Substitutions in a nanobody modelled against a Bacillaceae acylphosphatase

Target acylphosphatase: MVKTKLFVHGHVQGVGFRYYAQTKAIHRNIKGFAKNMDNGSVEIVAEGETRQLEAFIDDMKKGSPLAKVKDIEQTECSEEETFSAFDIRY

Starting nanobody (VHH): EVQLVESGGGLVQPGGSLRLSCAASGRTFIIDLMAWFRQAPGQEREFVAGIDWSKIVKLYADSVRGRFTNSRDNSKNTLYLQMNSLRAEDTAVYYCAAAVKLSYQLVKRAELWDYWGQGTLVTVSS

Backbone model:
Amino acid sequence: MVKTKLFVHGHVQGVGFRYYAQTKAIHRNIKGFAKNMDNGSVEIVAEGETRQLEAFIDDMKKGSPLAKVKDIEQTECSEEETFSAFDIRY
Amino acid sequence: EVQLVESGGGLVQPGGSLRLSCAASGRTFIIDLMAWFRQAPGQEREFVAGIDWSKIVKLYADSVRGRFTNSRDNSKNTLYLQMNSLRAEDTAVYYCAAAVKLSYQLVKRAELWDYWGQGTLVTVSS
Repeated sequence: MVKTKLFVHGHVQGVGFRYYAQTKAIHRNIKGFAKNMDNGSVEIVAEGETRQLEAFIDDMKKGSPLAKVKDIEQTECSEEETFSAFDIRY
Repeated sequence: EVQLVESGGGLVQPGGSLRLSCAASGRTFIIDLMAWFRQAPGQEREFVAGIDWSKIVKLYADSVRGRFTNSRDNSKNTLYLQMNSLRAEDTAVYYCAAAVKLSYQLVKRAELWDYWGQGTLVTVSS
């Protein structure tokens, strides 16, 4: 199990992107959350098996039909929180 | 049969800026990930920043996040590192690295990268 944090930049709010992320996470057994940030980006904390996490990140690069993903910054996740589902946080 | 050549190192004062370049040549079309590592005297080589072929996924070590920006020009097979707000602890030899296939979760493992440059020295000193 590996945990990572992503900041997804572009036209990614108000376009169904967090629901898209949740749907892909469920299919790939990824836990964590997606949250809109004040700067217009979406924060994603994702925890799962390495191969599934890679595929999930590839899903995020595509984005939902109306989203335009310009940049994904991946950084270390220092959160100690463990997750039982993939939530949409507000 | 991929060759990497770094340039742009030098002496700079704390708070200053420097831009590194890494030119890739040879069979560069097989490369998926490129990265910068650095090695200070007496320390192990550490990951600094990485970028994928699409230029969408960018990875940064916590110590440089917000100060360094990597970028990639796929038409020139060139990787760049813009270093701002430099500190004495950024002093190191900076290495360009490339991988044919490597998980984003394994980028910090220097031994997993396929190709390496010879390095360029960055010294941050008053």

The site comprised a helix face (target T50 to K61) and neighbouring strands (target V2, T4 and D71 to T75), ending at target E76. The nanobody met it with CDR2, CDR3 and nearby framework residues. Numbering is sequential along each chain, and residues belong to the nanobody unless labelled as the target's. All structures and binding outcomes described here were computed, not measured. Each design was compared with the parent sequence, the best found up to that point.

(1) I56W replaced a CDR2 isoleucine that lay against target K61, D71 and I72 and formed a backbone hydrogen bond with the last. After this substitution, predicted affinity was lower. The complex could not be modelled reliably, perhaps because the indole fitted poorly between helix and strand.

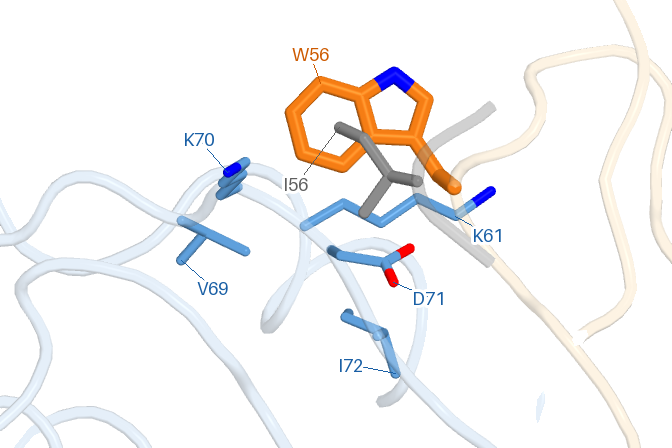
I56W beside target K61, D71 and I72, with the old side chain gray, the new one orange and target residues blue. In every panel, a dashed line is a polar contact in that particular model; some don't hold up in repeat predictions, and the text doesn't count them.

(2) Y104W changed a CDR3 tyrosine that touched target E54 and I57, with a backbone hydrogen bond to the former. It appeared to leave predicted affinity lower. No dependable binding arrangement emerged, so the cause remained unclear.

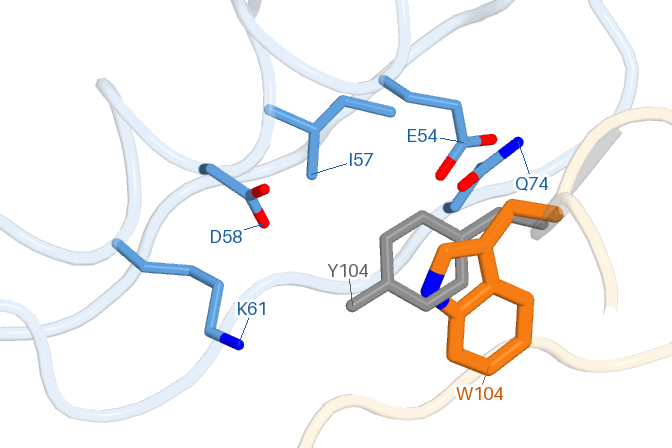
Y104W laid onto the parent pose, near target E54, I57 and D58.

(3) D52W and Q105I were combined. D52 had a salt bridge to target K61, while Q105 touched target V2 and L53 and hydrogen-bonded to target E54 and Q74. With both in place, the target was predicted to be engaged less well. The nanobody's placement was uncertain, and either loss of polar bonding could have contributed.

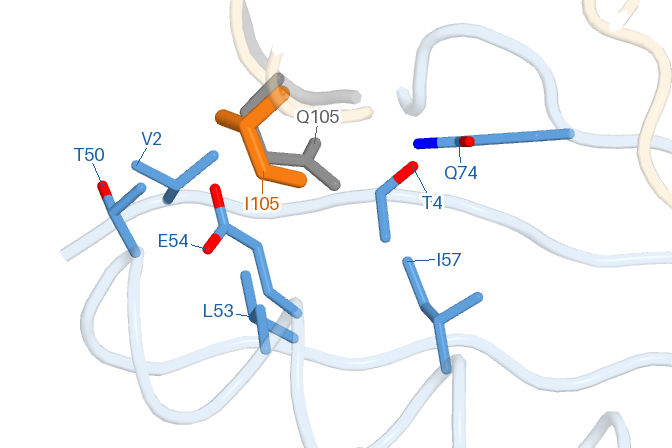
Q105I near target V2, L53, E54 and Q74.

(4) Q105F altered the same CDR3 glutamine alone. The variant's predicted affinity came out far ahead. F105 lay against target V2, T4, T50, L53, E54 and I57, and covering this partly hydrophobic patch probably outweighed the lost hydrogen bonds, including that from Y104 to target E54. This became the parent sequence.

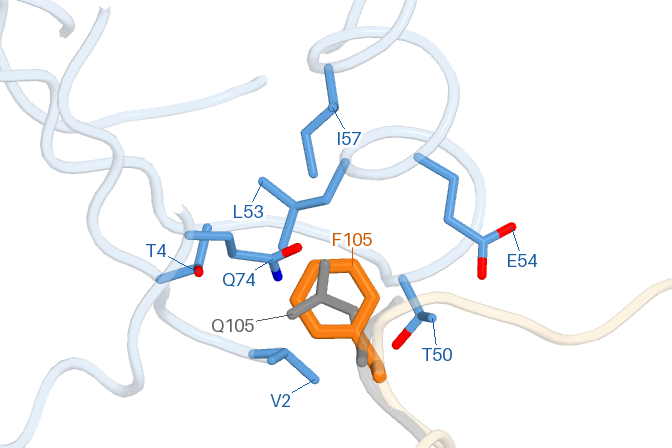
Q105F among target V2, T4, T50, L53, E54 and I57.

(5) W53R and Y104R replaced a CDR2 tryptophan without stable target contact and a tyrosine that now touched only target I57. The affinity prediction went up. R53 also stayed clear of the target, whereas R104 formed salt bridges with target E54 and D58 and backbone-mediated hydrogen bonds with the former. Charge pairing was the likely benefit, despite nearby target K61, although neither substitution was tested alone. Both were carried forward.

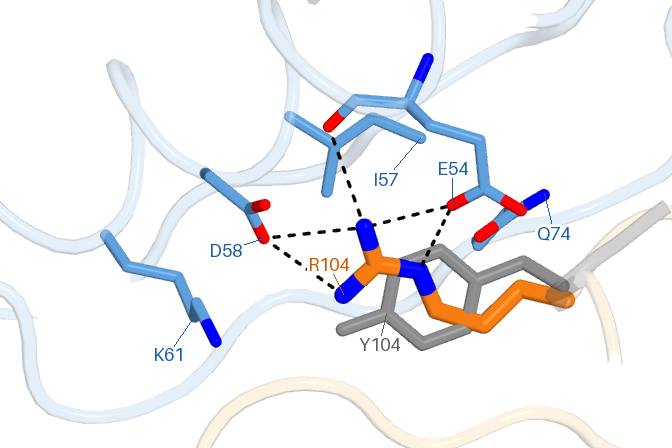
Y104R beside target E54, I57, D58 and K61.

(6) I56V, K58W and F105I altered the isoleucine beside target K61, the lysine paired with target D71, and the ring covering the patch around target L53. After these substitutions, predicted affinity was much lower. No reliable complex was obtained, and their effects could not be separated.

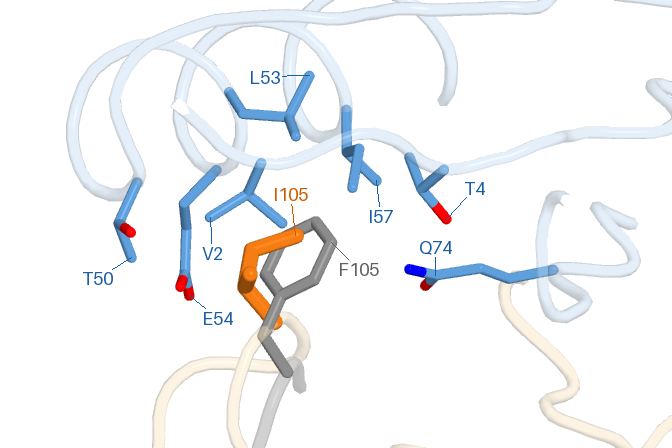
F105I near target V2, T4, L53 and I57.

(7) R104G removed the side chain that bridged to target E54 and D58. This appeared to leave predicted affinity far lower. G104 kept no lasting contact with the target, which suggested that arginine helped anchor CDR3 to the helix. Glycine may also have loosened the loop.

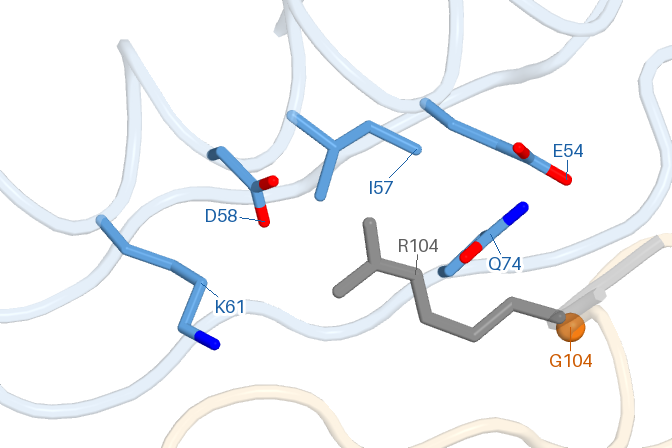
R104G near target E54, I57 and D58.

(8) D52N and S103N changed the aspartate paired with target K61 and the CDR3 serine hydrogen-bonded to target E54. With them in place, modelled engagement was much worse, and the binding orientation was unresolved. The lost charge or the extra bulk at 103 might have been responsible.

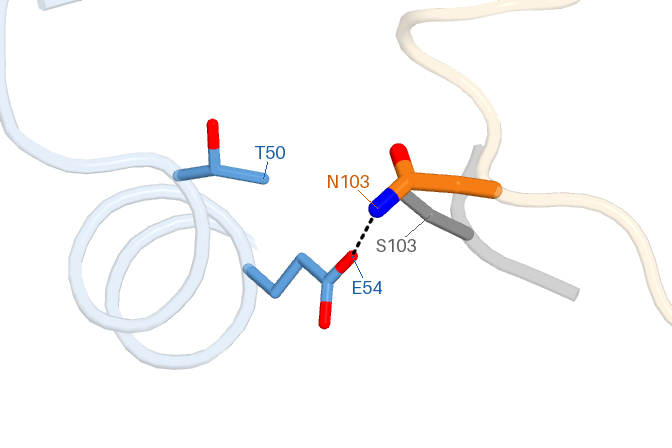
S103N beside target T50 and E54.

(9) R104Y and F105Q restored the starting residues in place of the arginine at target E54 and D58 and the ring beside target L53. The variant's predicted affinity came out far behind. Y104 touched target E54 and I57 without salt bridges, and Q105 hydrogen-bonded to target Q74 but missed target T4 and I57. Losing charge pairing and nonpolar coverage together probably explained the drop.

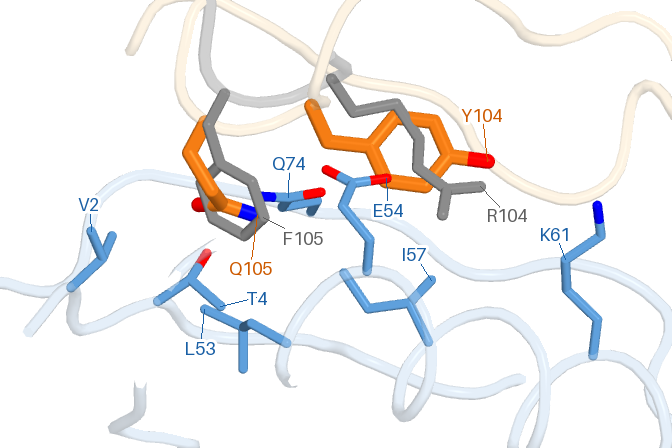
F105Q and R104Y near target V2, L53, E54, I57 and Q74.

(10) K58N, S103L and F105G replaced the side chains facing target D71, target E54 and the patch around target L53, respectively. The affinity prediction fell sharply. The model gave no trustworthy complex, plausibly because a salt bridge, a hydrogen bond and the ring were removed at once.

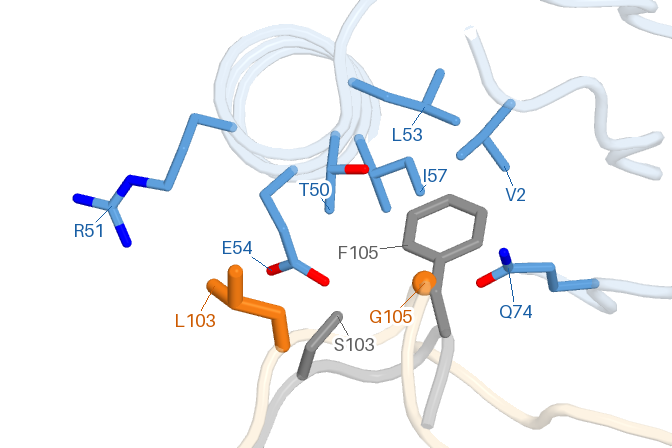
F105G and S103L near target V2, T50, L53 and E54.

(11) S54D, K55G and V57I were made in CDR2. S54 had only grazed target K61, K55 had no persistent contact, and V57 touched target K61 and I72. After these substitutions, predicted affinity was higher. D54 formed a salt bridge with target K61, G55 remained out of contact, and I57 rested against target I57 and K61. The new charge pair may have outweighed the loss of bridges from K58 to target D71 and from R104 to target E54, but no substitution was isolated. All three entered the parent sequence.

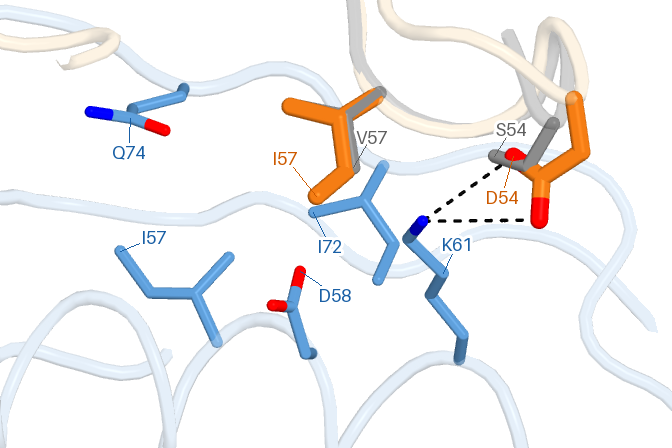
V57I and S54D near target I57, D58, K61 and I72.

(12) D52Q, L59S and R104L changed residues that bridged to target K61, touched target Q74 and bridged to target D58, respectively. They appeared to leave predicted affinity far lower. Q52 and S59 hydrogen-bonded to target K61 and Q74, respectively, and L104 touched only target I57. The neutral side chains seemingly could not make up for the salt bridges.

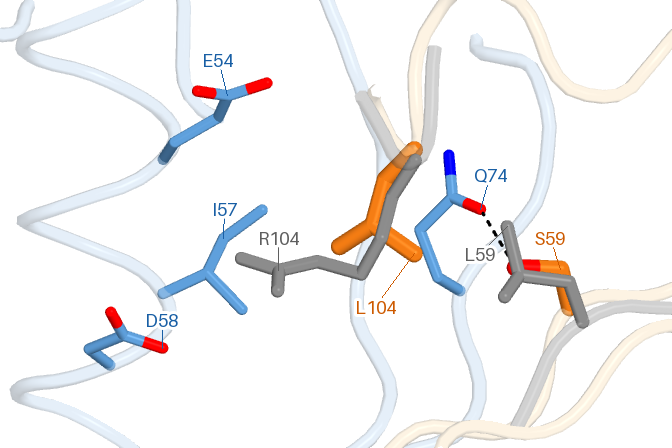
R104L and L59S near target E54, I57, D58 and Q74.

(13) I57V and F105Q reverted the isoleucine against target I57 and K61 and the ring beside target L53. With both in place, the target was predicted to be engaged about as well as before. V57 touched target K61 and I72, Q105 hydrogen-bonded to target E54 and Q74, and K58 regained its bridge to target D71. These polar bonds may have compensated for the ring, which was not indispensable here. The parent sequence was retained.

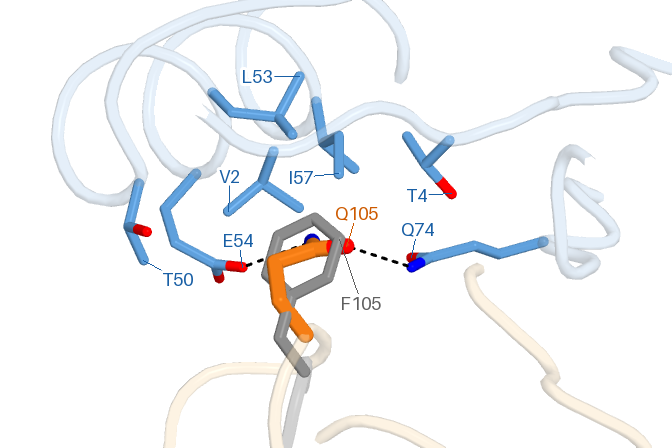
F105Q among target V2, L53, E54 and Q74.

(14) I57D, K58Q and S103Y altered a nonpolar contact with target I57 and K61, a residue backbone-bonded to target I72 and Q74, and the hydrogen bond to target E54. The variant's predicted affinity came out far behind, with no credible placement. A charge beside target I57 or crowding at 103 were possible causes.

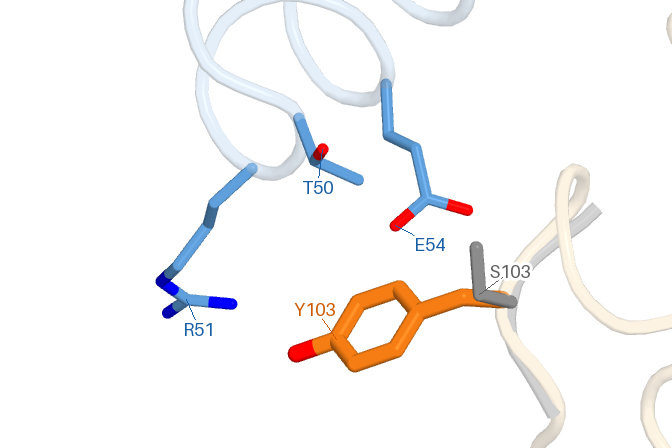
S103Y laid onto the parent pose, near target T50, R51 and E54.

(15) D54T, I56N and L59G replaced the aspartate paired with target K61, the isoleucine against target K61, D71 and I72, and the leucine on target Q74. The affinity prediction dropped steeply. The complex was poorly defined, perhaps because CDR2 lost both charge and nonpolar surface.

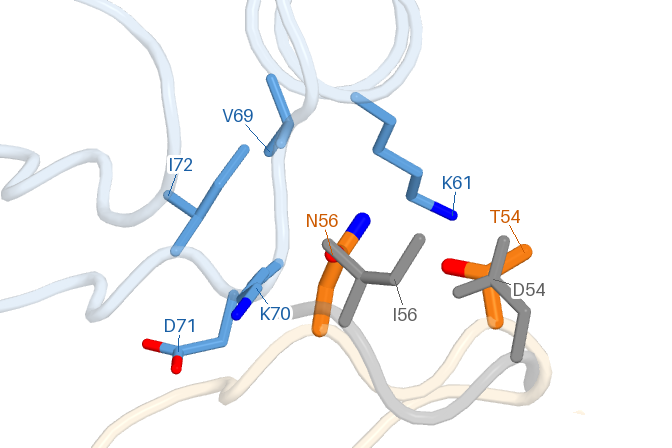
I56N and D54T laid onto the parent pose, near target K61, D71 and I72.

(16) I56H changed only the isoleucine against target K61, D71 and I72. After this substitution, predicted affinity was lower. H56 kept the backbone hydrogen bond and touched target K61, but its side chain no longer lay against target D71 or I72. A flat, polar ring probably filled this space less well.

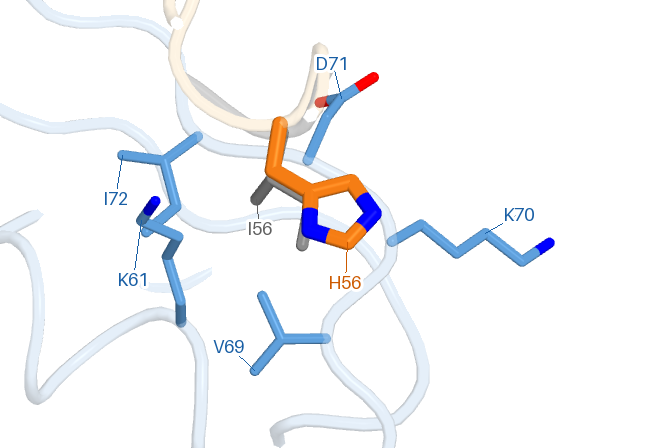
I56H beside target K61, D71 and I72.

(17) D54Q, L59H and F105T altered the salt bridge to target K61, the contact with target Q74 and the ring beside target L53. They appeared to leave predicted affinity much lower. Q54 hydrogen-bonded to target K61 and H59 to target Q74, while T105 reached only target V2. Threonine offered neither phenylalanine's coverage nor glutamine's hydrogen bonds, which may have compounded the lost charge.

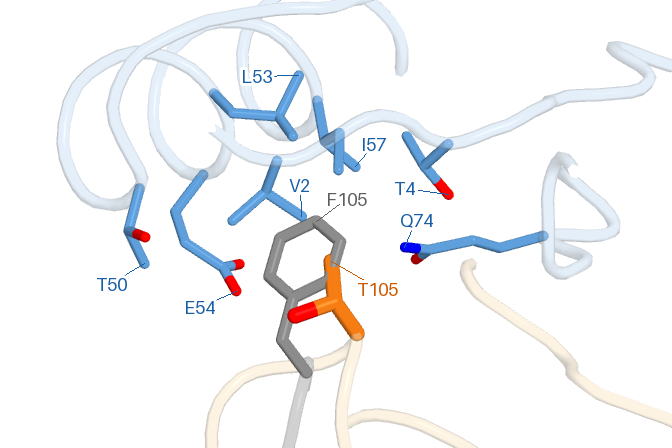
F105T near target V2, T4, L53 and I57.

(18) I56W was tested in the current parent sequence, where I56 still touched target K61, D71 and I72. With it in place, modelled engagement was far worse. W56 kept the backbone hydrogen bond but lay against target K61 and V69, leaving target D71 and I72. As with histidine, a ring seemed a poor match for the space.

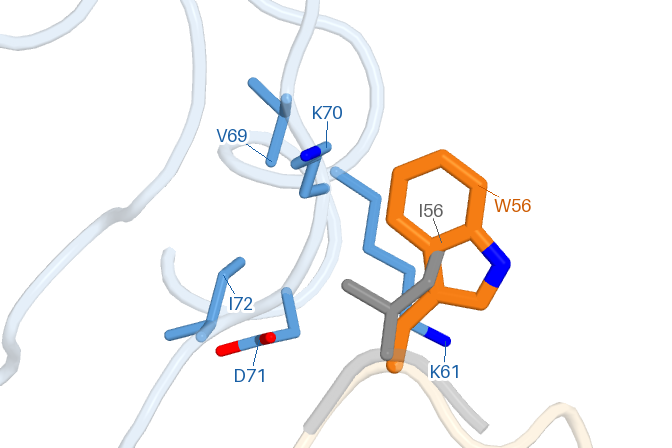
I56W near target K61, V69, D71 and I72.

Design 11, carrying W53R, S54D, K55G, V57I, Y104R and Q105F, was the best overall. Its interface was modelled with confidence, and it was predicted to bind far better than the starting nanobody.

Final sequence: EVQLVESGGGLVQPGGSLRLSCAASGRTFIIDLMAWFRQAPGQEREFVAGIDRDGIIKLYADSVRGRFTNSRDNSKNTLYLQMNSLRAEDTAVYYCAAAVKLSRFLVKRAELWDYWGQGTLVTVSS

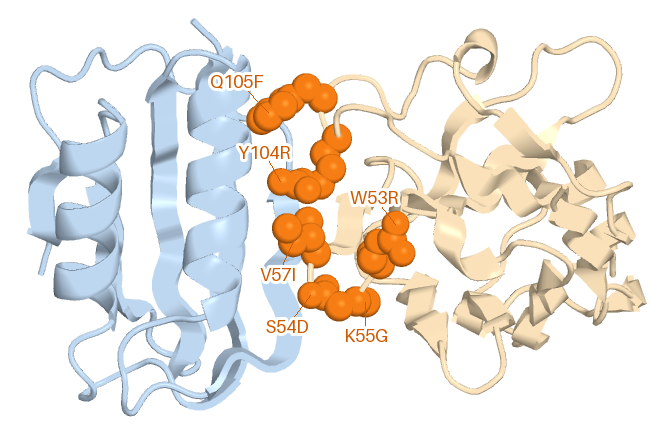
The final complex, with the target pale blue, the nanobody pale orange and side chains that differ from the start as orange spheres.

The predictions favored a binder that matched both charges on the target helix, with aspartates at 52 and 54 beside target K61 and arginine at 104 beside target E54 and D58. They favored isoleucine at 56 and isoleucine or valine at 57, next to the backbone pairing of residues 56 and 58 with the target's I72 to Q74 strand. Phenylalanine at 105 suited the patch around target V2, L53 and I57, although glutamine with V57 did about as well in the final background. S103, L59, Y60, R65 and K108 completed the interface, the last two pairing with target E73 and E76.

The clearest things to avoid were rings at 56 and glycine or tryptophan at 104. Designs with neutral residues replacing the aspartates, larger residues at 103, or glycine, threonine or isoleucine at 105 also had poorer predictions, but always carried other substitutions as well.